User: The target is a DUF4015 domain-containing protein from a marine sediment metagenome, possibly just one domain: MNSPDWYSPDSIDYSSSQIIWLMPHLQDIKTGFWPPRHSEVGYSGSSKGRVINKEAKFTKPCIVAAELEVKIEKQGLDGILLEYIYSNPQNYYENVQHVANALRVPTDEIFQRMRKTLERMTQ

The starting binder is a nanobody: QVQLVESGGGLVQAGGSLKVSCAASGRTVSDLAMAWFRQAPGKEREFVSGIGFDGSTKYADSVKGRFTISRDNTKNTVSLQMDSLKPEDTAVYYCAADLIHPVVGTSVSAYEYWGQGTQVTVSS

Structure prediction before any mutation:
Amino acid sequence: MNSPDWYSPDSIDYSSSQIIWLMPHLQDIKTGFWPPRHSEVGYSGSSKGRVINKEAKFTKPCIVAAELEVKIEKQGLDGILLEYIYSNPQNYYENVQHVANALRVPTDEIFQRMRKTLERMTQ
Amino acid sequence: QVQLVESGGGLVQAGGSLKVSCAASGRTVSDLAMAWFRQAPGKEREFVSGIGFDGSTKYADSVKGRFTISRDNTKNTVSLQMDSLKPEDTAVYYCAADLIHPVVGTSVSAYEYWGQGTQVTVSS
Repeated sequence: MNSPDWYSPDSIDYSSSQIIWLMPHLQDIKTGFWPPRHSEVGYSGSSKGRVINKEAKFTKPCIVAAELEVKIEKQGLDGILLEYIYSNPQNYYENVQHVANALRVPTDEIFQRMRKTLERMTQ
Repeated sequence: QVQLVESGGGLVQAGGSLKVSCAASGRTVSDLAMAWFRQAPGKEREFVSGIGFDGSTKYADSVKGRFTISRDNTKNTVSLQMDSLKPEDTAVYYCAADLIHPVVGTSVSAYEYWGQGTQVTVSS
């Protein structure tokens, strides 16, 4: 069974997994750039009419970015932590440790904090 | 609230195969990072295998090539196919899940939800 390693803009309903998937891409989607599916490596996008693709193509990513930013802002400090922690999956556990050290708490407490934050954001 | 129920444990001869399954309720398995841990008598619970909600998989070195983790979204289960079993694979196998990790965690502390375990015994 294949699981999605990619979501289309139309499929976003802000589940926890989708929020987590979006976070590393947030800066790009704010500018209207949606991450390509990994199988589209040969499509770079820059040479295939990316600039002339329908205005709706820009609008949908920007709407998703705006909605996600509102959700993050409503969380206050927890939103700032979430943005940092989930900014790059390769650094996820390091980022959790950095936050735990900065707040002088065990990493379990950071995990619980992020669970609650994500739960609130899915509403 | 995520609830996890393991099944499929039992007694098997060395070299044999066994499949354990973990049924999840409360959330779809596609929204969970899920893992199998095992605990042999007198030892600490150790990571066996995990699958992220993006479908990526990780295996402990001791089981690579012998164990295969899979997810069935229709049945809302995660399964561990265990081939070429050895007596040292004897343990209680626990299913674990979490909602927040983009990559599979290998420590017990990474998982909030746990099943009650299923015994796997490999006789020589």

Where do they meet?

Advisor: All structures and outcomes here are computed predictions, untested by experiment. Numbering is sequential along each chain, not by an antibody scheme.

The binder's CDR3 loop lies against target Ile20, Tyr86, Tyr92, Tyr93, Phe111 and Leu118, a largely aromatic and hydrophobic surface. Binder Asp98 and Glu112 form salt bridges with target Arg115, while CDR1 and CDR2 reach target Ser17.

User: In CDR3, Val104 grazes target Tyr93, and Ser109 grazes target Asp108 and Phe111. Is binding worse after Val104 to Phe with Ser109 to Trp?

Advisor: Yes, it is predicted to be far worse, so the starting design remains the running best. The variant has no reliable placement on the target. Added bulk may crowd the interface, but either substitution could be responsible.

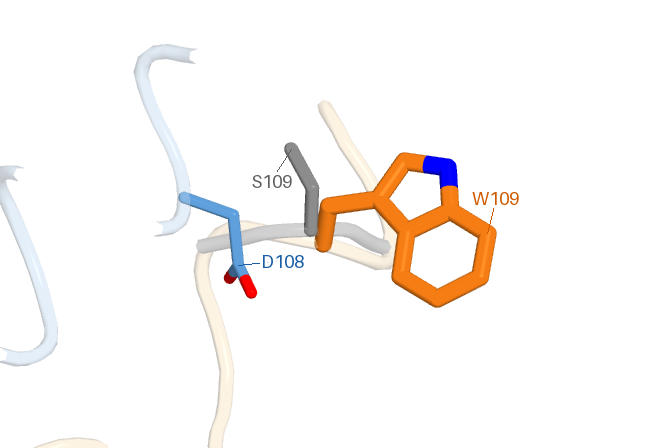
Ser109 to Trp beside target Asp108, with the old side chain gray, the new one orange and the target blue. In every panel, a dashed line is a polar contact in that particular model; the description keeps to bonds found in a majority of the models.

User: Phe53 in CDR2 rests against target Ser17 and Ile20, while Leu99 in CDR3 brushes target Ser16 and Ile20. Does Phe53 to Ile with Leu99 to Gly give the target a stronger partner?

Advisor: No, an equivalent one is predicted, and neither substitution is kept. Ile53 makes no consistent contact, and Gly99 only skims target Ile20. Both original side chains appear to contribute little.

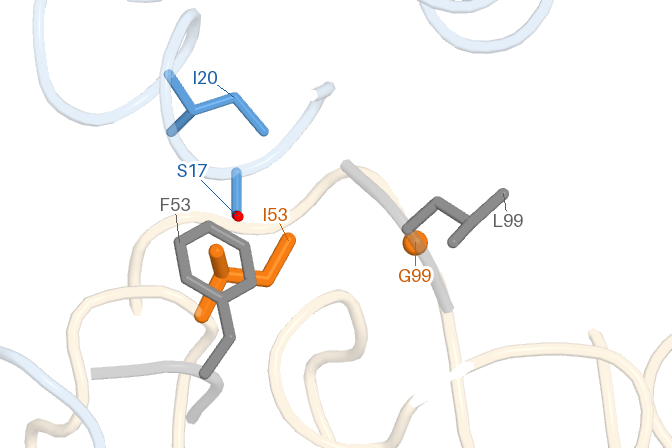
Phe53 to Ile and Leu99 to Gly, with target Ser17 and Ile20.

User: What follows from Phe53 to Val alone, replacing that ring against target Ser17 and Ile20?

Advisor: Nothing: predicted binding is about the same, and Phe53 stays. Valine also loses steady contact with the target, again suggesting that the ring's packing is dispensable.

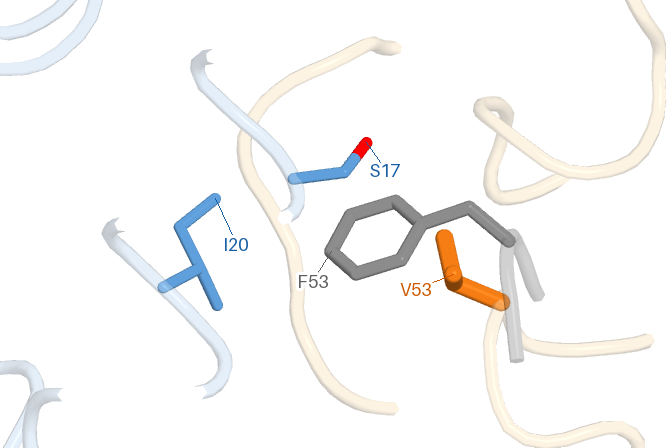
Phe53 to Val, with target Ser17 and Ile20.

User: Asp54 in CDR2 grazes target Ser3. Ile100 in CDR3 nestles against target Phe111, Arg115 and Leu118, with backbone hydrogen bonds to target Tyr86 and Tyr92. Does Asp54 to Gly with Ile100 to Val bind worse than the running best?

Advisor: Yes, it is predicted to bind worse and is dropped. Gly54 lightly touches target Ser3 and Asp5. Val100 keeps the other contacts but loses target Phe111. Valine's missing carbon plausibly leaves a gap, though this pair cannot establish that.

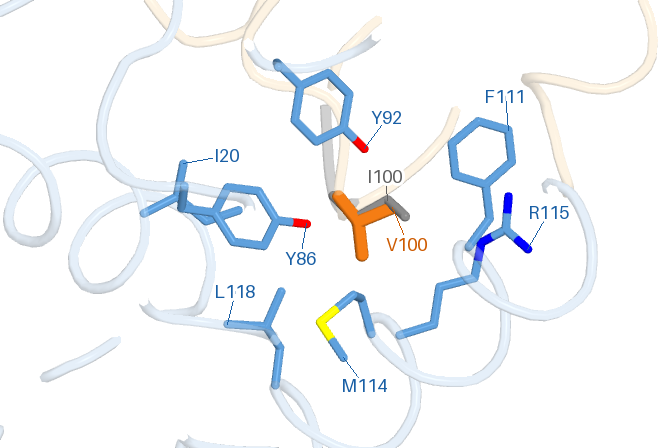
Ile100 to Val among target Tyr86, Tyr92, Phe111, Arg115 and Leu118.

User: Asp31 in CDR1 hydrogen-bonds to target Ser17, and Pro102 in CDR3 sits against target Ile20, Tyr86 and Tyr92. Does Asp31 to Glu with Pro102 to Leu make a stronger partner?

Advisor: No, a far weaker one is predicted, so both are discarded. No dependable complex emerges. Proline may hold the loop in a shape that fits the tyrosines, although the longer glutamate could also be at fault.

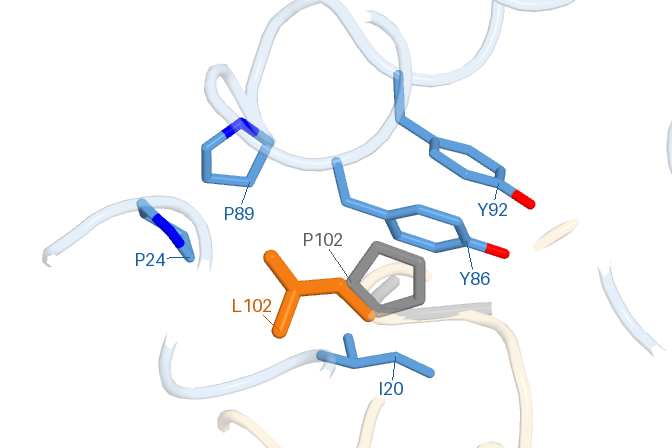
Pro102 to Leu near target Ile20, Tyr86, Pro89 and Tyr92.

User: His101 in CDR3 hydrogen-bonds to target Tyr92 and lies against that ring and target Phe111. What verdict describes His101 to Lys?

Advisor: Decline, and a large one in predicted binding, so His101 stays. The variant finds no clear position on the target. A flexible, charged chain probably cannot replace a compact ring that both packs and hydrogen-bonds among aromatics.

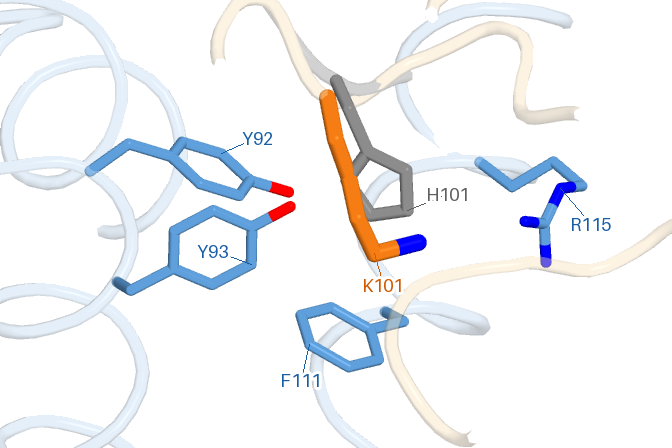
His101 to Lys, with target Tyr92, Tyr93, Phe111 and Arg115.

User: Binder Leu99 only brushes target Ser16 and Ile20, as Val104 does target Tyr93. Is binding worse after Leu99 to Trp with Val104 to Thr?

Advisor: No, it is predicted to be better, and this variant becomes the running best. Trp99 spreads across target Ser16, Arg115, Leu118 and Glu119, while Thr104 just grazes Tyr93. Binder Ser30 and Asn73 also gain contact with target Ser3 and Asn2, respectively. The broad indole likely fills space that leucine leaves empty, though the pair does not isolate it.

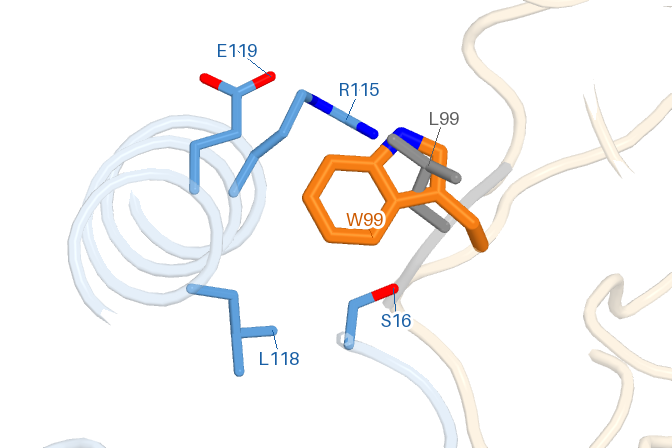
Leu99 to Trp, with target Ser16, Arg115, Leu118 and Glu119.

User: Binder His101 now touches target Tyr93 as well as Tyr92 and Phe111, keeping its hydrogen bond. Does His101 to Arg give a stronger partner than the running best?

Advisor: No, the prediction is a much weaker one, and it is set aside. No trustworthy bound arrangement appears. As with lysine, a long cation seems ill suited to this niche.

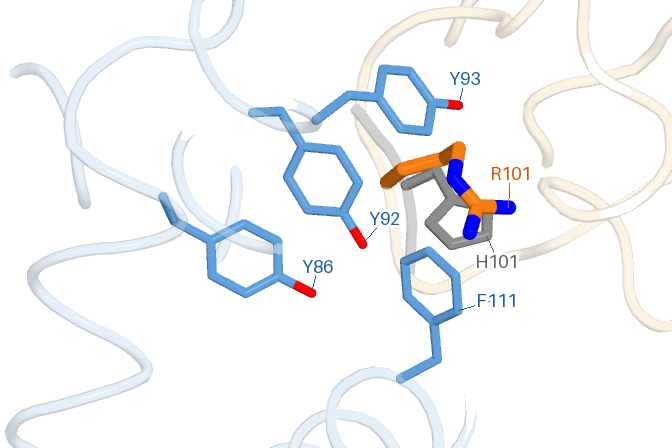
His101 to Arg among target Tyr86, Tyr92, Tyr93 and Phe111.

User: Near binder His101 in that aromatic niche, Gly105 makes a backbone hydrogen bond to target Tyr93. Sum up His101 to Tyr with Gly105 to Ile.

Advisor: A steep predicted decline, so neither is kept. The binder cannot be placed with confidence. Tyrosine may be too large for the niche, or isoleucine may obstruct the backbone's approach to target Tyr93.

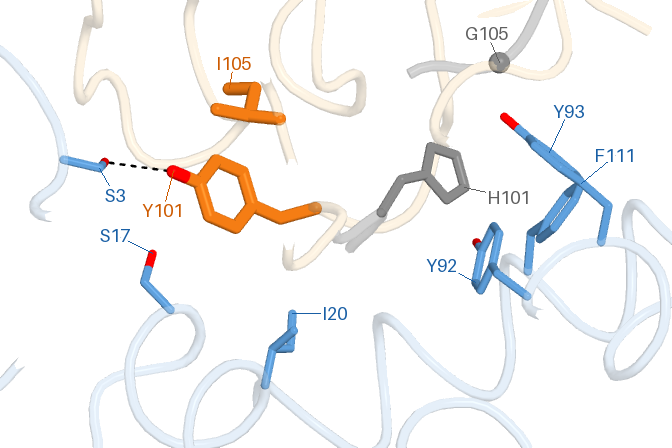
His101 to Tyr and Gly105 to Ile, with target residues including Tyr92, Tyr93 and Phe111.

User: Val103 in CDR3 leans on target Tyr92 and Tyr93, with a backbone hydrogen bond to the latter. Does Val103 to Trp bind worse?

Advisor: Yes, far worse in the prediction, so valine stays. Trp103 keeps the hydrogen bond but rests on target Pro89 and Tyr92, giving up packing against Tyr93. Binder Phe53 also loses target Ser17. The big ring probably disturbs how the loop is seated.

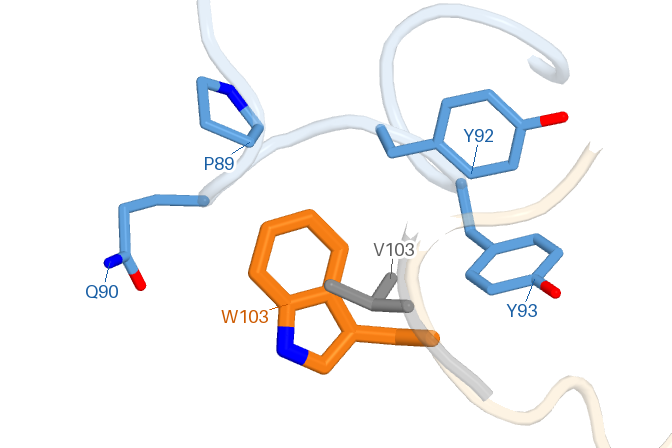
Val103 to Trp beside target Pro89, Gln90, Tyr92 and Tyr93.

User: Binder Asp31 touches and hydrogen-bonds to target Ser17, and Asp98 forms a salt bridge with target Arg115. Does Asp31 to Asn with Asp98 to Glu make a stronger partner?

Advisor: No, a far weaker one is expected, and both aspartates stay. The variant has no convincing docked position. These conservative changes may matter because the salt bridge needs a precise reach, because position 31 needs aspartate, or both.

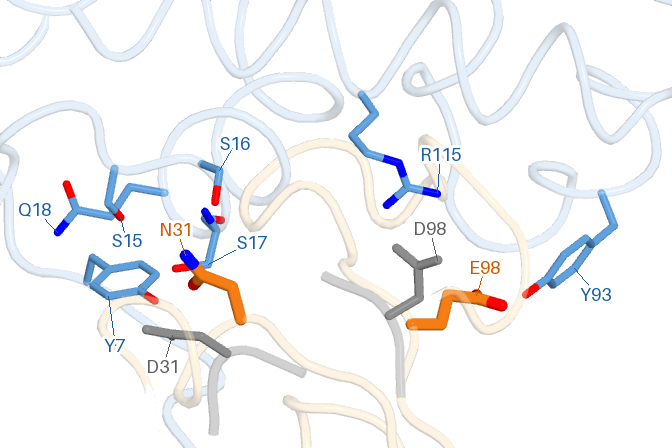
Asp31 to Asn and Asp98 to Glu, overlaid on the running best's pose near target Tyr7, Ser17 and Arg115.

User: Gly52 in CDR2 has no consistent target contact, and Ala110 in CDR3 just reaches target Phe111. What comes of Gly52 to Ser with Ala110 to Leu?

Advisor: Improvement, as predicted binding goes, and both join the running best. Leu110 settles against target Tyr93 and Phe111, while Ser52 still lacks steady contact. Binder Asp31 gains a hydrogen bond to target Tyr7, though binder Ser30, Phe53 and Val103 lose their packing with target Ser3, Ser17 and Tyr92, respectively. Leucine covering the aromatic rings is the likelier cause, but serine could help indirectly.

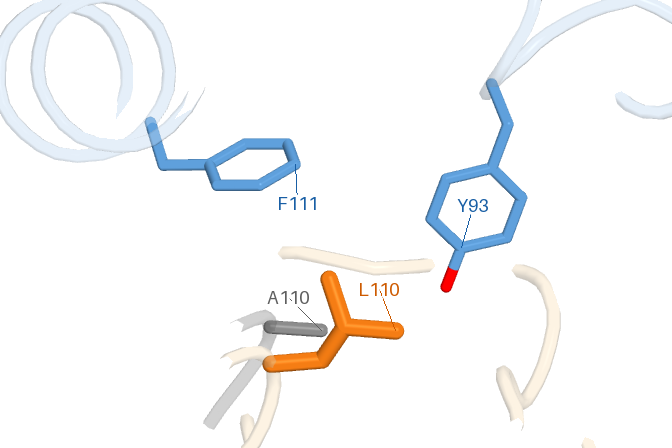
Ala110 to Leu, with target Tyr93 and Phe111.

User: Binder Asp54 now skims target Asp5. Is binding worse after Asp54 to Gly alone?

Advisor: No, it is predicted to be about the same, and Asp54 stays. Gly54 brushes target Pro4 and Asp5, and binder Asp31 loses its bond to target Tyr7. This suggests that Ile100 to Val drives the loss when the two are paired, although the background differs.

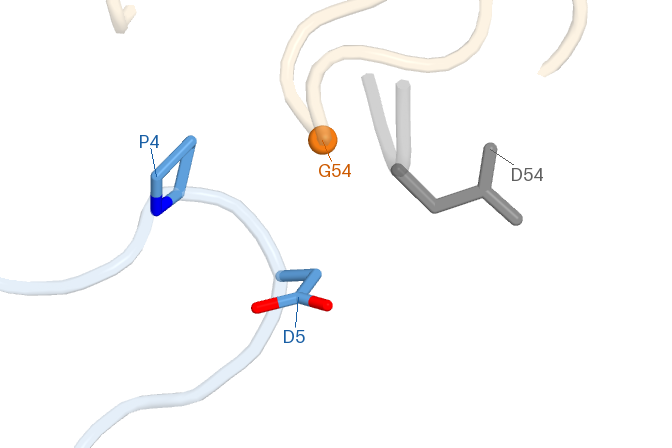
Asp54 to Gly beside target Pro4 and Asp5.

User: Binder Ile100 still lies against target Phe111, Arg115 and Leu118, and His101 against target Tyr92 and Phe111, each with its hydrogen bonding intact. Does Ile100 to Val with His101 to Tyr give a stronger partner?

Advisor: No, a much weaker one is predicted, leaving the running best unchanged. There is no reliable complex to inspect. Both substitutions may upset the fit around target Phe111, but their shares cannot be separated.

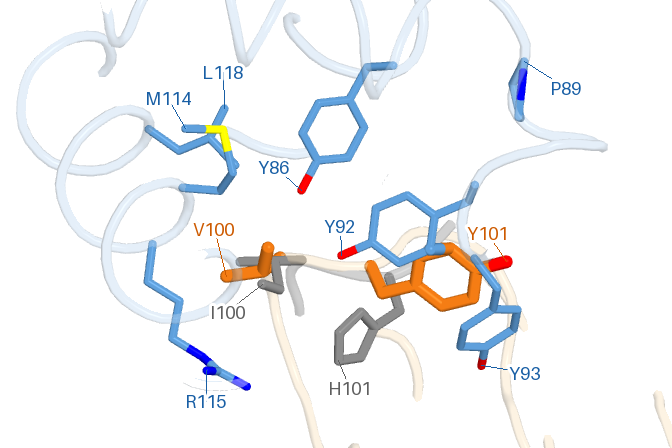
Ile100 to Val and His101 to Tyr, with target Tyr86, Tyr92, Tyr93, Arg115 and Leu118.

User: Binder Thr104 lightly touches target Tyr93. What verdict describes Thr104 to Val, which restores the starting residue?

Advisor: Improvement. Predicted binding is better, making this the running best. Val104 also only grazes target Tyr93, so the contacts do not explain the gain. The result does suggest that Trp99 supplies the benefit in its earlier pairing with Thr104.

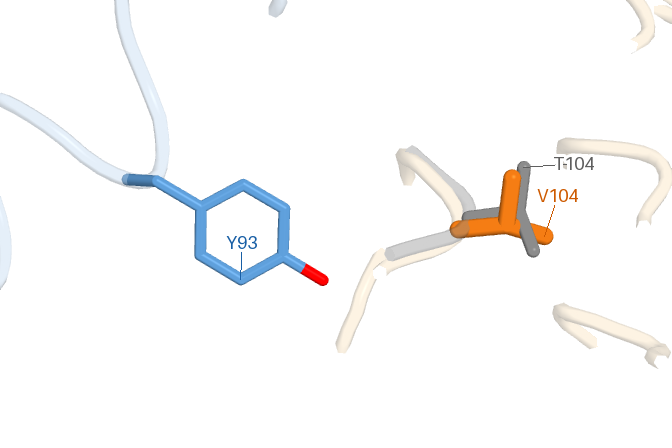
Thr104 to Val beside target Tyr93.

User: Which design is best overall?

Advisor: The one carrying Gly52 to Ser, Leu99 to Trp and Ala110 to Leu: QVQLVESGGGLVQAGGSLKVSCAASGRTVSDLAMAWFRQAPGKEREFVSGISFDGSTKYADSVKGRFTISRDNTKNTVSLQMDSLKPEDTAVYYCAADWIHPVVGTSVSLYEYWGQGTQVTVSS

It is predicted to bind far better than the start, with a confidently modelled interface.

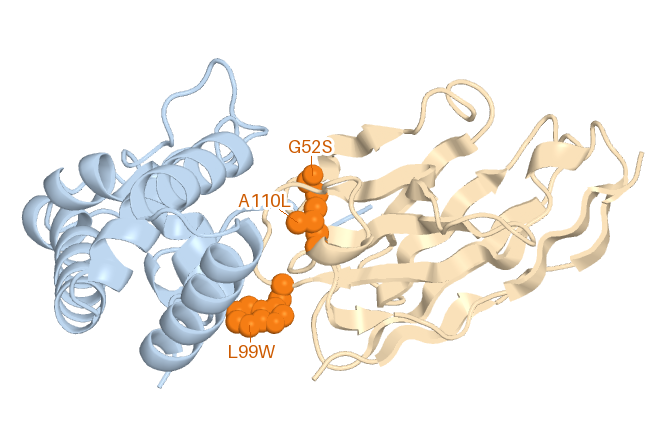
The final complex, with the target pale blue, the binder pale orange and side chains that differ from the start as orange spheres.

User: What does this target want from a binder?

Advisor: The predictions favor a closely fitting CDR3 core of Ile100, His101, Pro102 and Val103 against the target's aromatic surface. Backbone hydrogen bonds from binder positions 100, 103 and 105 hold the target's tyrosines, Asp98 and Glu112 pair with target Arg115, and Asp31 bonds to target Tyr7 and Ser17.

The gains appear to come from enlarging hydrophobic side chains that flank this core: tryptophan at 99, toward target Arg115 and Leu118, and probably leucine at 110, over target Tyr93 and Phe111. Valine is favored over threonine at binder position 104, while 53 and 54 tolerate smaller residues.

The predictions disfavor long cations at binder position 101, tryptophan at 103 and probably valine at 100. Tyrosine at 101, replacing Pro102, Gly105, Asp31 or Asp98, and large aromatics at 104 and 109 also call for caution, though the evidence against them comes only from paired substitutions.